# Side-chain swaps in a minibinder against a Waltera sugar epimerase/dehydratase

The target was a nucleoside-diphosphate sugar epimerase/dehydratase from Waltera, possibly a single domain of it.

Target sequence: MYNGVYTIEQYAYMHDTLMKWLKNKINGKSLGQRLLEMDISKVAIYGANELGKMVYNDIKESDVRVECFVDKNADKYSSSAEEIPVIKPSEISLLEKESYVLITPEYYFYEILTDLREKGITQERIISLAMIV

Starting binder: RRERLRELLEEAREDFREIFEDDEELREEVDEFFEIMFEVLDNSGPGRIRNFLIGLLLALEAALYKNEGVDPDRYSSARQRVKDLVAKIRAENQ

Computed backbone of the complex, before any changes:
Amino acid sequence: MYNGVYTIEQYAYMHDTLMKWLKNKINGKSLGQRLLEMDISKVAIYGANELGKMVYNDIKESDVRVECFVDKNADKYSSSAEEIPVIKPSEISLLEKESYVLITPEYYFYEILTDLREKGITQERIISLAMIV
Amino acid sequence: RRERLRELLEEAREDFREIFEDDEELREEVDEFFEIMFEVLDNSGPGRIRNFLIGLLLALEAALYKNEGVDPDRYSSARQRVKDLVAKIRAENQ
Repeated sequence: MYNGVYTIEQYAYMHDTLMKWLKNKINGKSLGQRLLEMDISKVAIYGANELGKMVYNDIKESDVRVECFVDKNADKYSSSAEEIPVIKPSEISLLEKESYVLITPEYYFYEILTDLREKGITQERIISLAMIV
Repeated sequence: RRERLRELLEEAREDFREIFEDDEELREEVDEFFEIMFEVLDNSGPGRIRNFLIGLLLALEAALYKNEGVDPDRYSSARQRVKDLVAKIRAENQ
């Protein structure tokens, strides 16, 4: 049962990415710095759970702007912290055109990618945590 | 570089078409996934291509795993082919 906690196999798919992220941070390289190296200066973070919030905390230390979180459970999150809005995937058209969508749940990346493309987000604007570490 | 990566992707696509040759719907999904891979290959900056391709392939492996119960031997073979491709892409740039 998935209640905001990934299964062992889901964590296994994230392990290499999380280790690379950790090694980068220890060596002084943030996710924000990686994004800027790729000419990406604005993102929406797909996934507003603990992982998404930790990704935000890394990125916010840089000049990369976080426009919003995207999460199916946006209503659950929208009233607790007022700093960054949370929108539903159905509201994805509200994103500024220059924003990239950074998908954090790698286990569900393909499903999310497909949904975003059907909603009109071009492929070059869709990235994953694994792509930037 | 880019031409070599394209050769690796084309070879894998043909292998996937063979693995799923009797399932037209899955073959179309595989073809669509490889079109995304070629978009990345053609449109991404040279320093980012490998990481983007590997990220997409890891996502494909996860999708194959989620559906493995449908046909375990076939999907396990497909997952292994993804792992082999990832290893080849990682090895291309010493």

All structures and binding effects here are model predictions, and experiments could show something different.

## Step 1: A59H

A59H, in the binder's helix 3, was predicted to stabilize the complex. Alanine had reached only the target's F109, whereas histidine lay against E106, F109, Y110 and S128 and hydrogen-bonded to S128. Its ring, both flat and polar, probably suited this mixed surface.

Elsewhere, binder R48 gained a hydrogen bond to target Y100, the backbone of binder L56 gained one to target Y110, and binder N51 replaced F52 against target M38. This design became the incumbent.

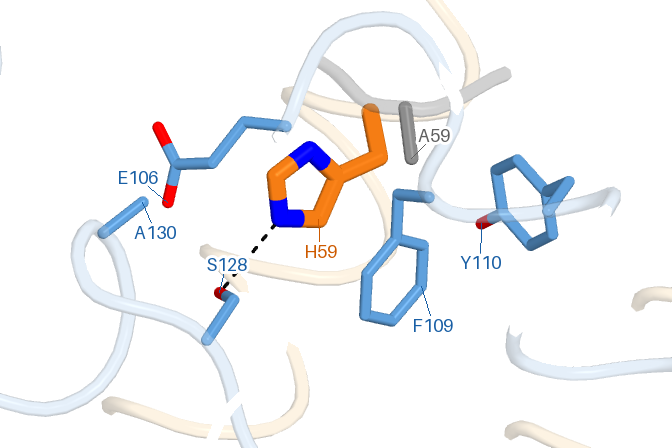
A59H beside target E106, F109, Y110, S128 and A130, with the old side chain gray, the new one orange and target residues blue. In every panel, a dashed line is a polar contact in that particular model; the description keeps to bonds found in a majority of the models.

## Step 2: K66R

K66R left predicted affinity about the same. In this helix 3 position, lysine had touched target Y107 and formed a salt bridge with E111. Arginine kept both, adding contact with Y108 and a hydrogen bond to the Y107 backbone. Either long cation apparently served, and K66 stayed.

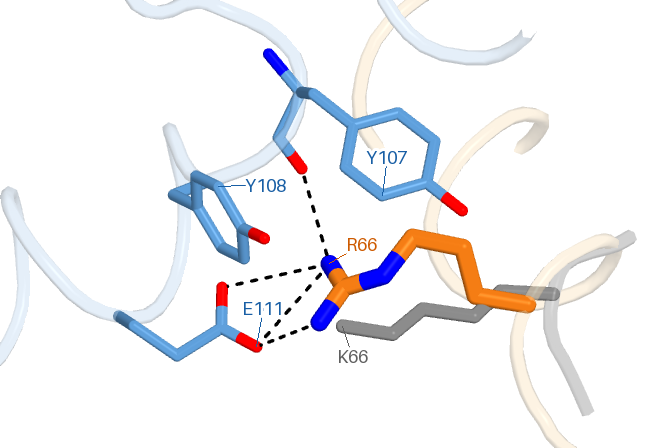
K66R with target Y107, Y108 and E111.

## Step 3: E39W

With E39W in helix 2, the design was expected to be a weaker binder. Glutamate had formed a salt bridge with target R117, while the tryptophan variant could not be placed reliably. The bulky ring may have been hard to accommodate, and the swap was dropped.

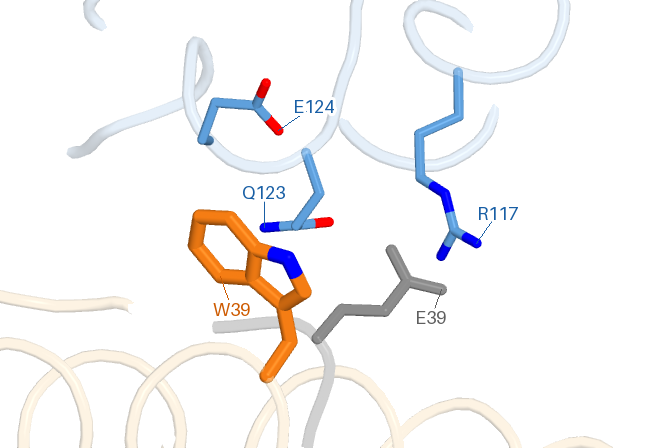
E39W with target R117, Q123 and E124.

## Step 4: L60Y

L60Y was predicted to be harmless but no help. The helix 3 leucine had grazed target Y110; tyrosine rested more fully against it, and binder K66 gained a hydrogen bond to the target's Y107 backbone. The added contact brought no clear benefit, so L60 remained.

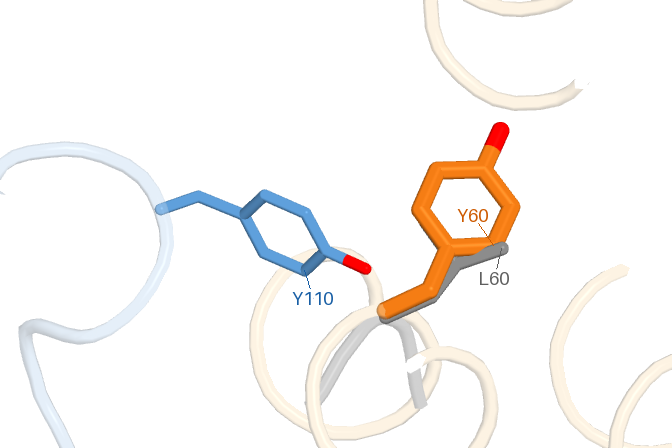
L60Y with target Y110.

## Step 5: E61D

Predicted affinity hardly moved with E61D. Neither acid made a lasting target contact from this part of helix 3, which probably explains why shortening the side chain mattered little. The incumbent kept E61.

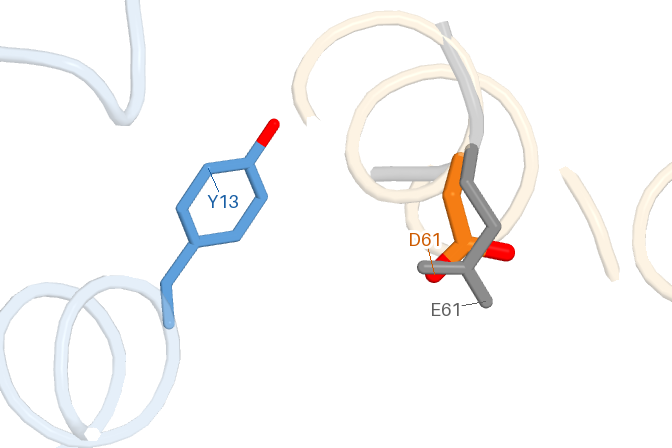
E61D with target Y13.

## Step 6: H59F

H59F was predicted to destabilize the complex severely. Histidine had nestled among target E106, F109, Y110 and S128, but with phenylalanine no dependable binding arrangement emerged. The larger, nonpolar ring could not hydrogen-bond to S128 and may have fitted poorly beside E106. H59 was retained.

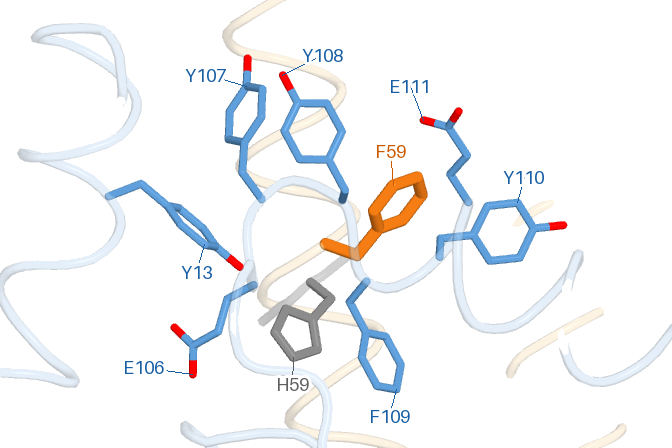
H59F with target Y13 and the stretch from E106 to E111.

## Step 7: F33L

F33L, in helix 2, was expected to bind about as well as the incumbent. Both side chains leaned on target Y110, suggesting that this hydrophobic contact did not require an aromatic partner. The swap was not adopted.

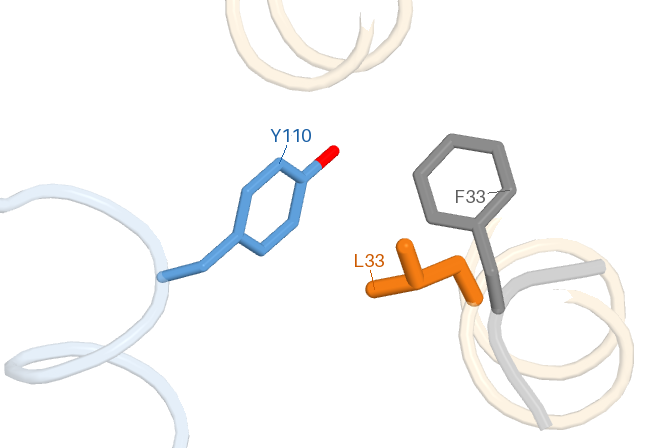
F33L with target Y110.

## Step 8: L58M

L58M was predicted to be neutral. Leucine had only brushed target Y13 from helix 3, and methionine found no steady partner. Elsewhere, binder I36 gained contact with target L113 and binder K66 hydrogen-bonded to the target's Y107 backbone, without evident benefit. L58 stayed.

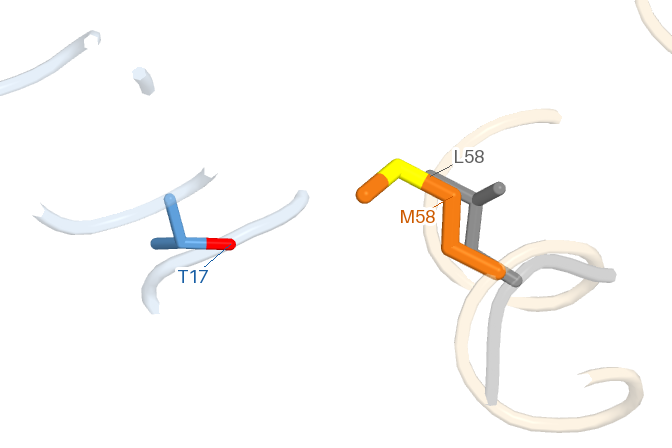
L58M with target T17.

## Step 9: L58F

For L58F, predicted affinity was essentially unchanged. Like methionine, phenylalanine gave up the faint touch on target Y13 and made no persistent contact in its place. Position 58 seemed peripheral to the interface, and the incumbent stood.

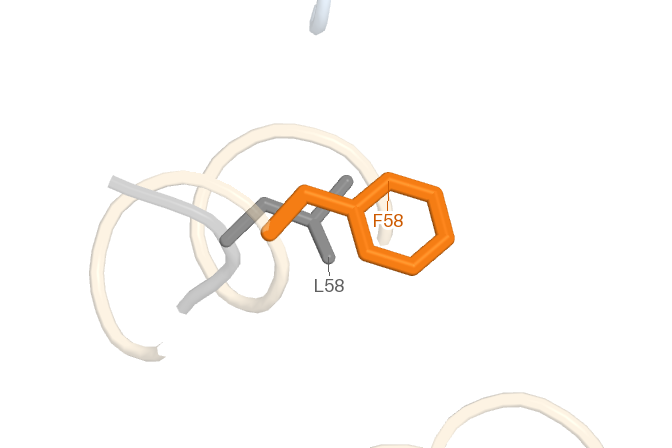
L58F, with no target residue close enough to be drawn.

## Step 10: H59K

The H59K variant was expected to be a much weaker binder and was set aside. Histidine's snug seat at target S128 gave way to an uncertain placement of the binder. Lysine can donate hydrogen bonds and might have paired with target E106, so polarity alone seemed insufficient. Together with H59F, this suggested that the site favored a compact ring with well-placed polar atoms.

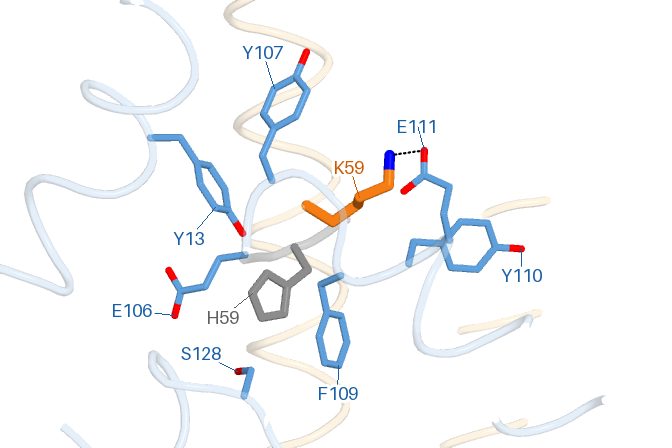
H59K with target Y13, E106, Y107, F109, Y110, E111 and S128.

## Step 11: V40P

V40P was predicted to be very harmful. Valine had made only glancing contact with target Q123, yet the proline variant had no trustworthy bound structure. Proline lacks the backbone NH that a helix uses for hydrogen bonding, so it may have distorted helix 2 and displaced its neighbors. V40 was kept.

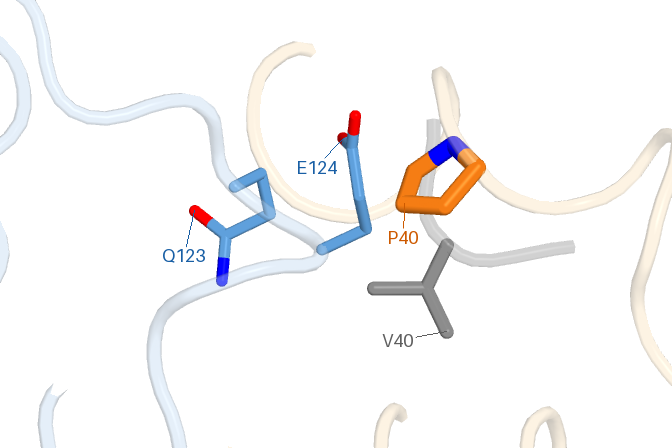
V40P laid onto the earlier design's pose, with target Q123 and E124.

## Step 12: Y65F

Y65F had little effect on the predicted stability of the complex. The helix 3 tyrosine had rested against target E9, while phenylalanine met T7 and Q10 instead. Neither the hydroxyl nor the particular partner appeared important, and the swap was not carried forward.

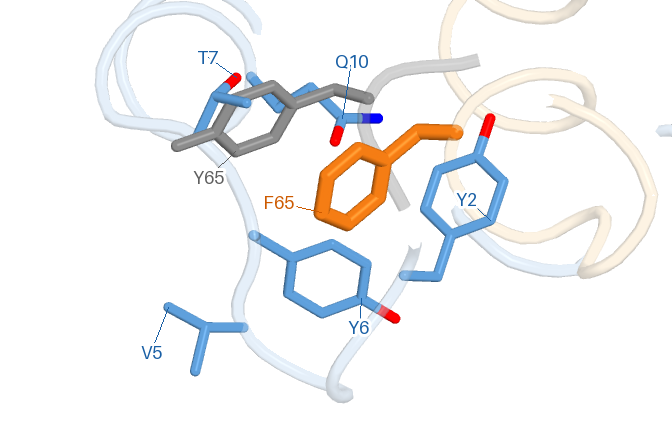
Y65F with target Y2, V5, Y6, T7 and Q10, the old binder laid onto the new pose.

## Step 13: R48H

Predicted affinity held roughly level with R48H, in helix 3. Arginine had lain against target M38 and hydrogen-bonded to Y100 and the backbones of M38 and D39; histidine kept only the packing with M38. Binder K66 also traded its salt bridge with target E111 for a hydrogen bond to the Y107 backbone. Arginine's bonds may have been offset by the cost of pinning down a long, charged chain. R48 remained for the next step.

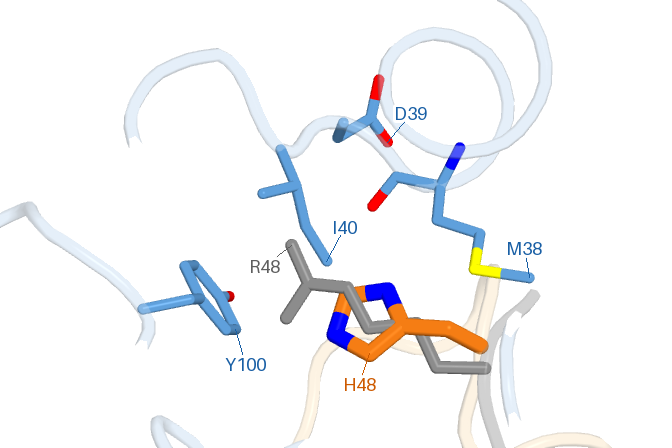
R48H with target M38, D39, I40 and Y100.

## Step 14: E39F

With E39F, predicted affinity was far lower. Glutamate's salt bridge to target R117 was no longer possible, and the binder's position became uncertain. As with tryptophan, a large aromatic group seemed ill suited to this polar patch, and E39 stayed.

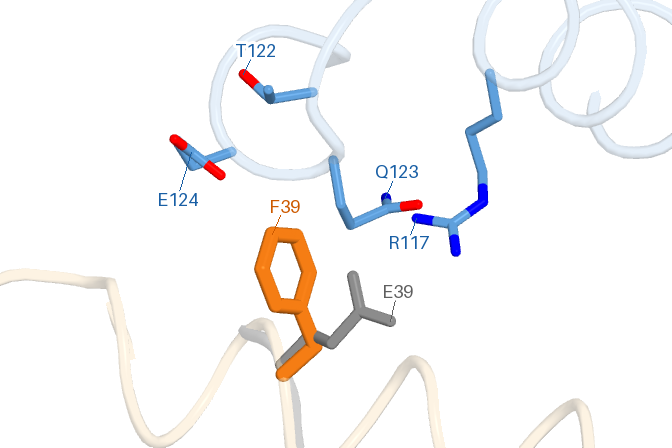
E39F laid onto the earlier design's pose, with target R117, T122, Q123 and E124.

## Step 15: E39S

E39S was predicted to be harmless, though it offered no gain and was not kept. Serine lost the salt bridge with target R117 and just skimmed Q123. The bridge therefore looked dispensable, pointing to bulk or hydrophobicity as the likelier trouble with the aromatic swaps.

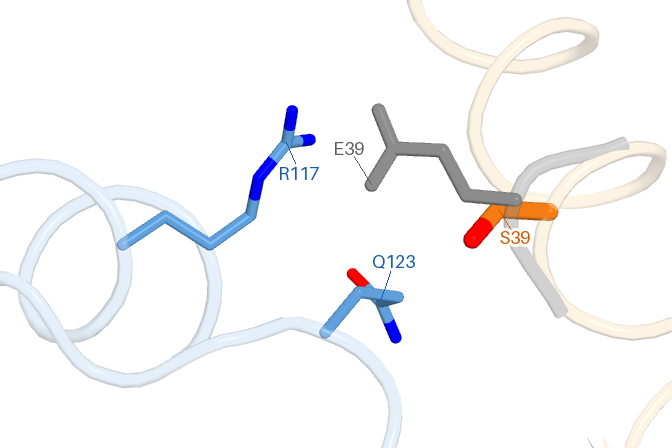
E39S with target R117 and Q123.

## Step 16: N51P

N51P was predicted to stabilize the complex greatly. Asparagine and proline both sat against target M38, so the contacts alone did not explain the gain. Proline's nonpolar ring may have suited methionine better, or its rigidity may have held this part of helix 3 in a favorable shape. The variant became the incumbent.

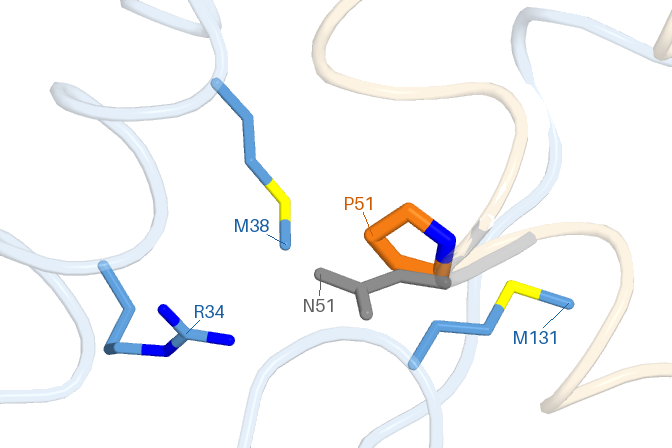
N51P with target R34, M38 and M131.

## Step 17: R48Q

Predicted affinity was higher with R48Q, which was adopted. Glutamine kept arginine's packing against target M38 and Y100 and its hydrogen bonds to Y100 and the M38 backbone, giving up only the contact with I40. A shorter, neutral side chain may have made those bonds at lower cost, whereas histidine, tried before N51P, had lost them.

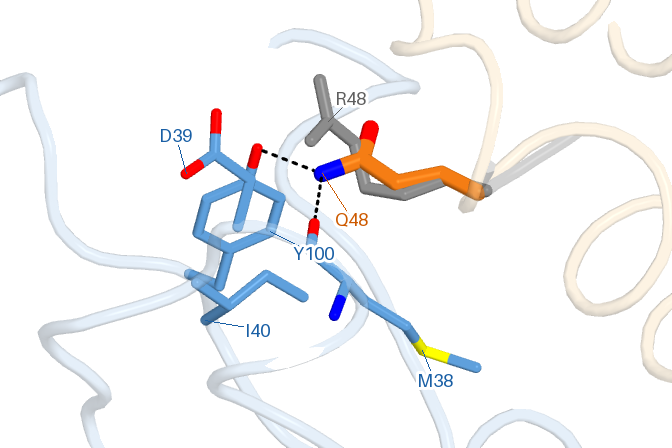
R48Q with target M38, D39, I40 and Y100.

## The final design

The best design combined A59H, N51P and R48Q. It was expected to be a far stronger binder than the starting design, and its interface was modelled with confidence.

Final binder: RRERLRELLEEAREDFREIFEDDEELREEVDEFFEIMFEVLDNSGPGQIRPFLIGLLLHLEAALYKNEGVDPDRYSSARQRVKDLVAKIRAENQ

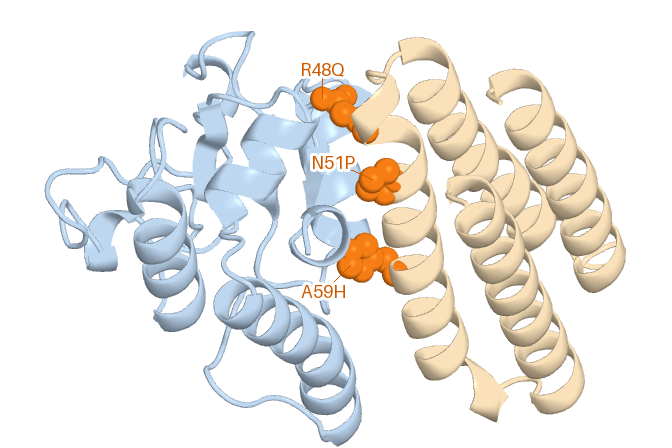
The whole final complex, with the target pale blue, the binder pale orange and the side chains that differ from the start as orange spheres.

## What the predictions favor against this target

Binder helix 3 carried most of the interface. The predictions favored histidine at 59, set against target E106, F109 and Y110 and, in the final model, hydrogen-bonded to Y13 as well as S128. Around target M38 and Y100, they favored proline at binder position 51 and glutamine's neutral amide at 48. Binder F52 and L56, never varied, covered the hydrophobic surface of target F109, I127 and M131, while lysine or arginine served at 66, beside target Y107.

On helix 2, either phenylalanine or leucine at 33 suited target Y110, and glutamate or serine suited position 39, near target R117. The swaps tried at binder positions 58, 60, 61 and 65 made little predicted difference. The predictions argued against phenylalanine or lysine at 59, large aromatics at 39 and proline at 40, even though proline was favored at 51.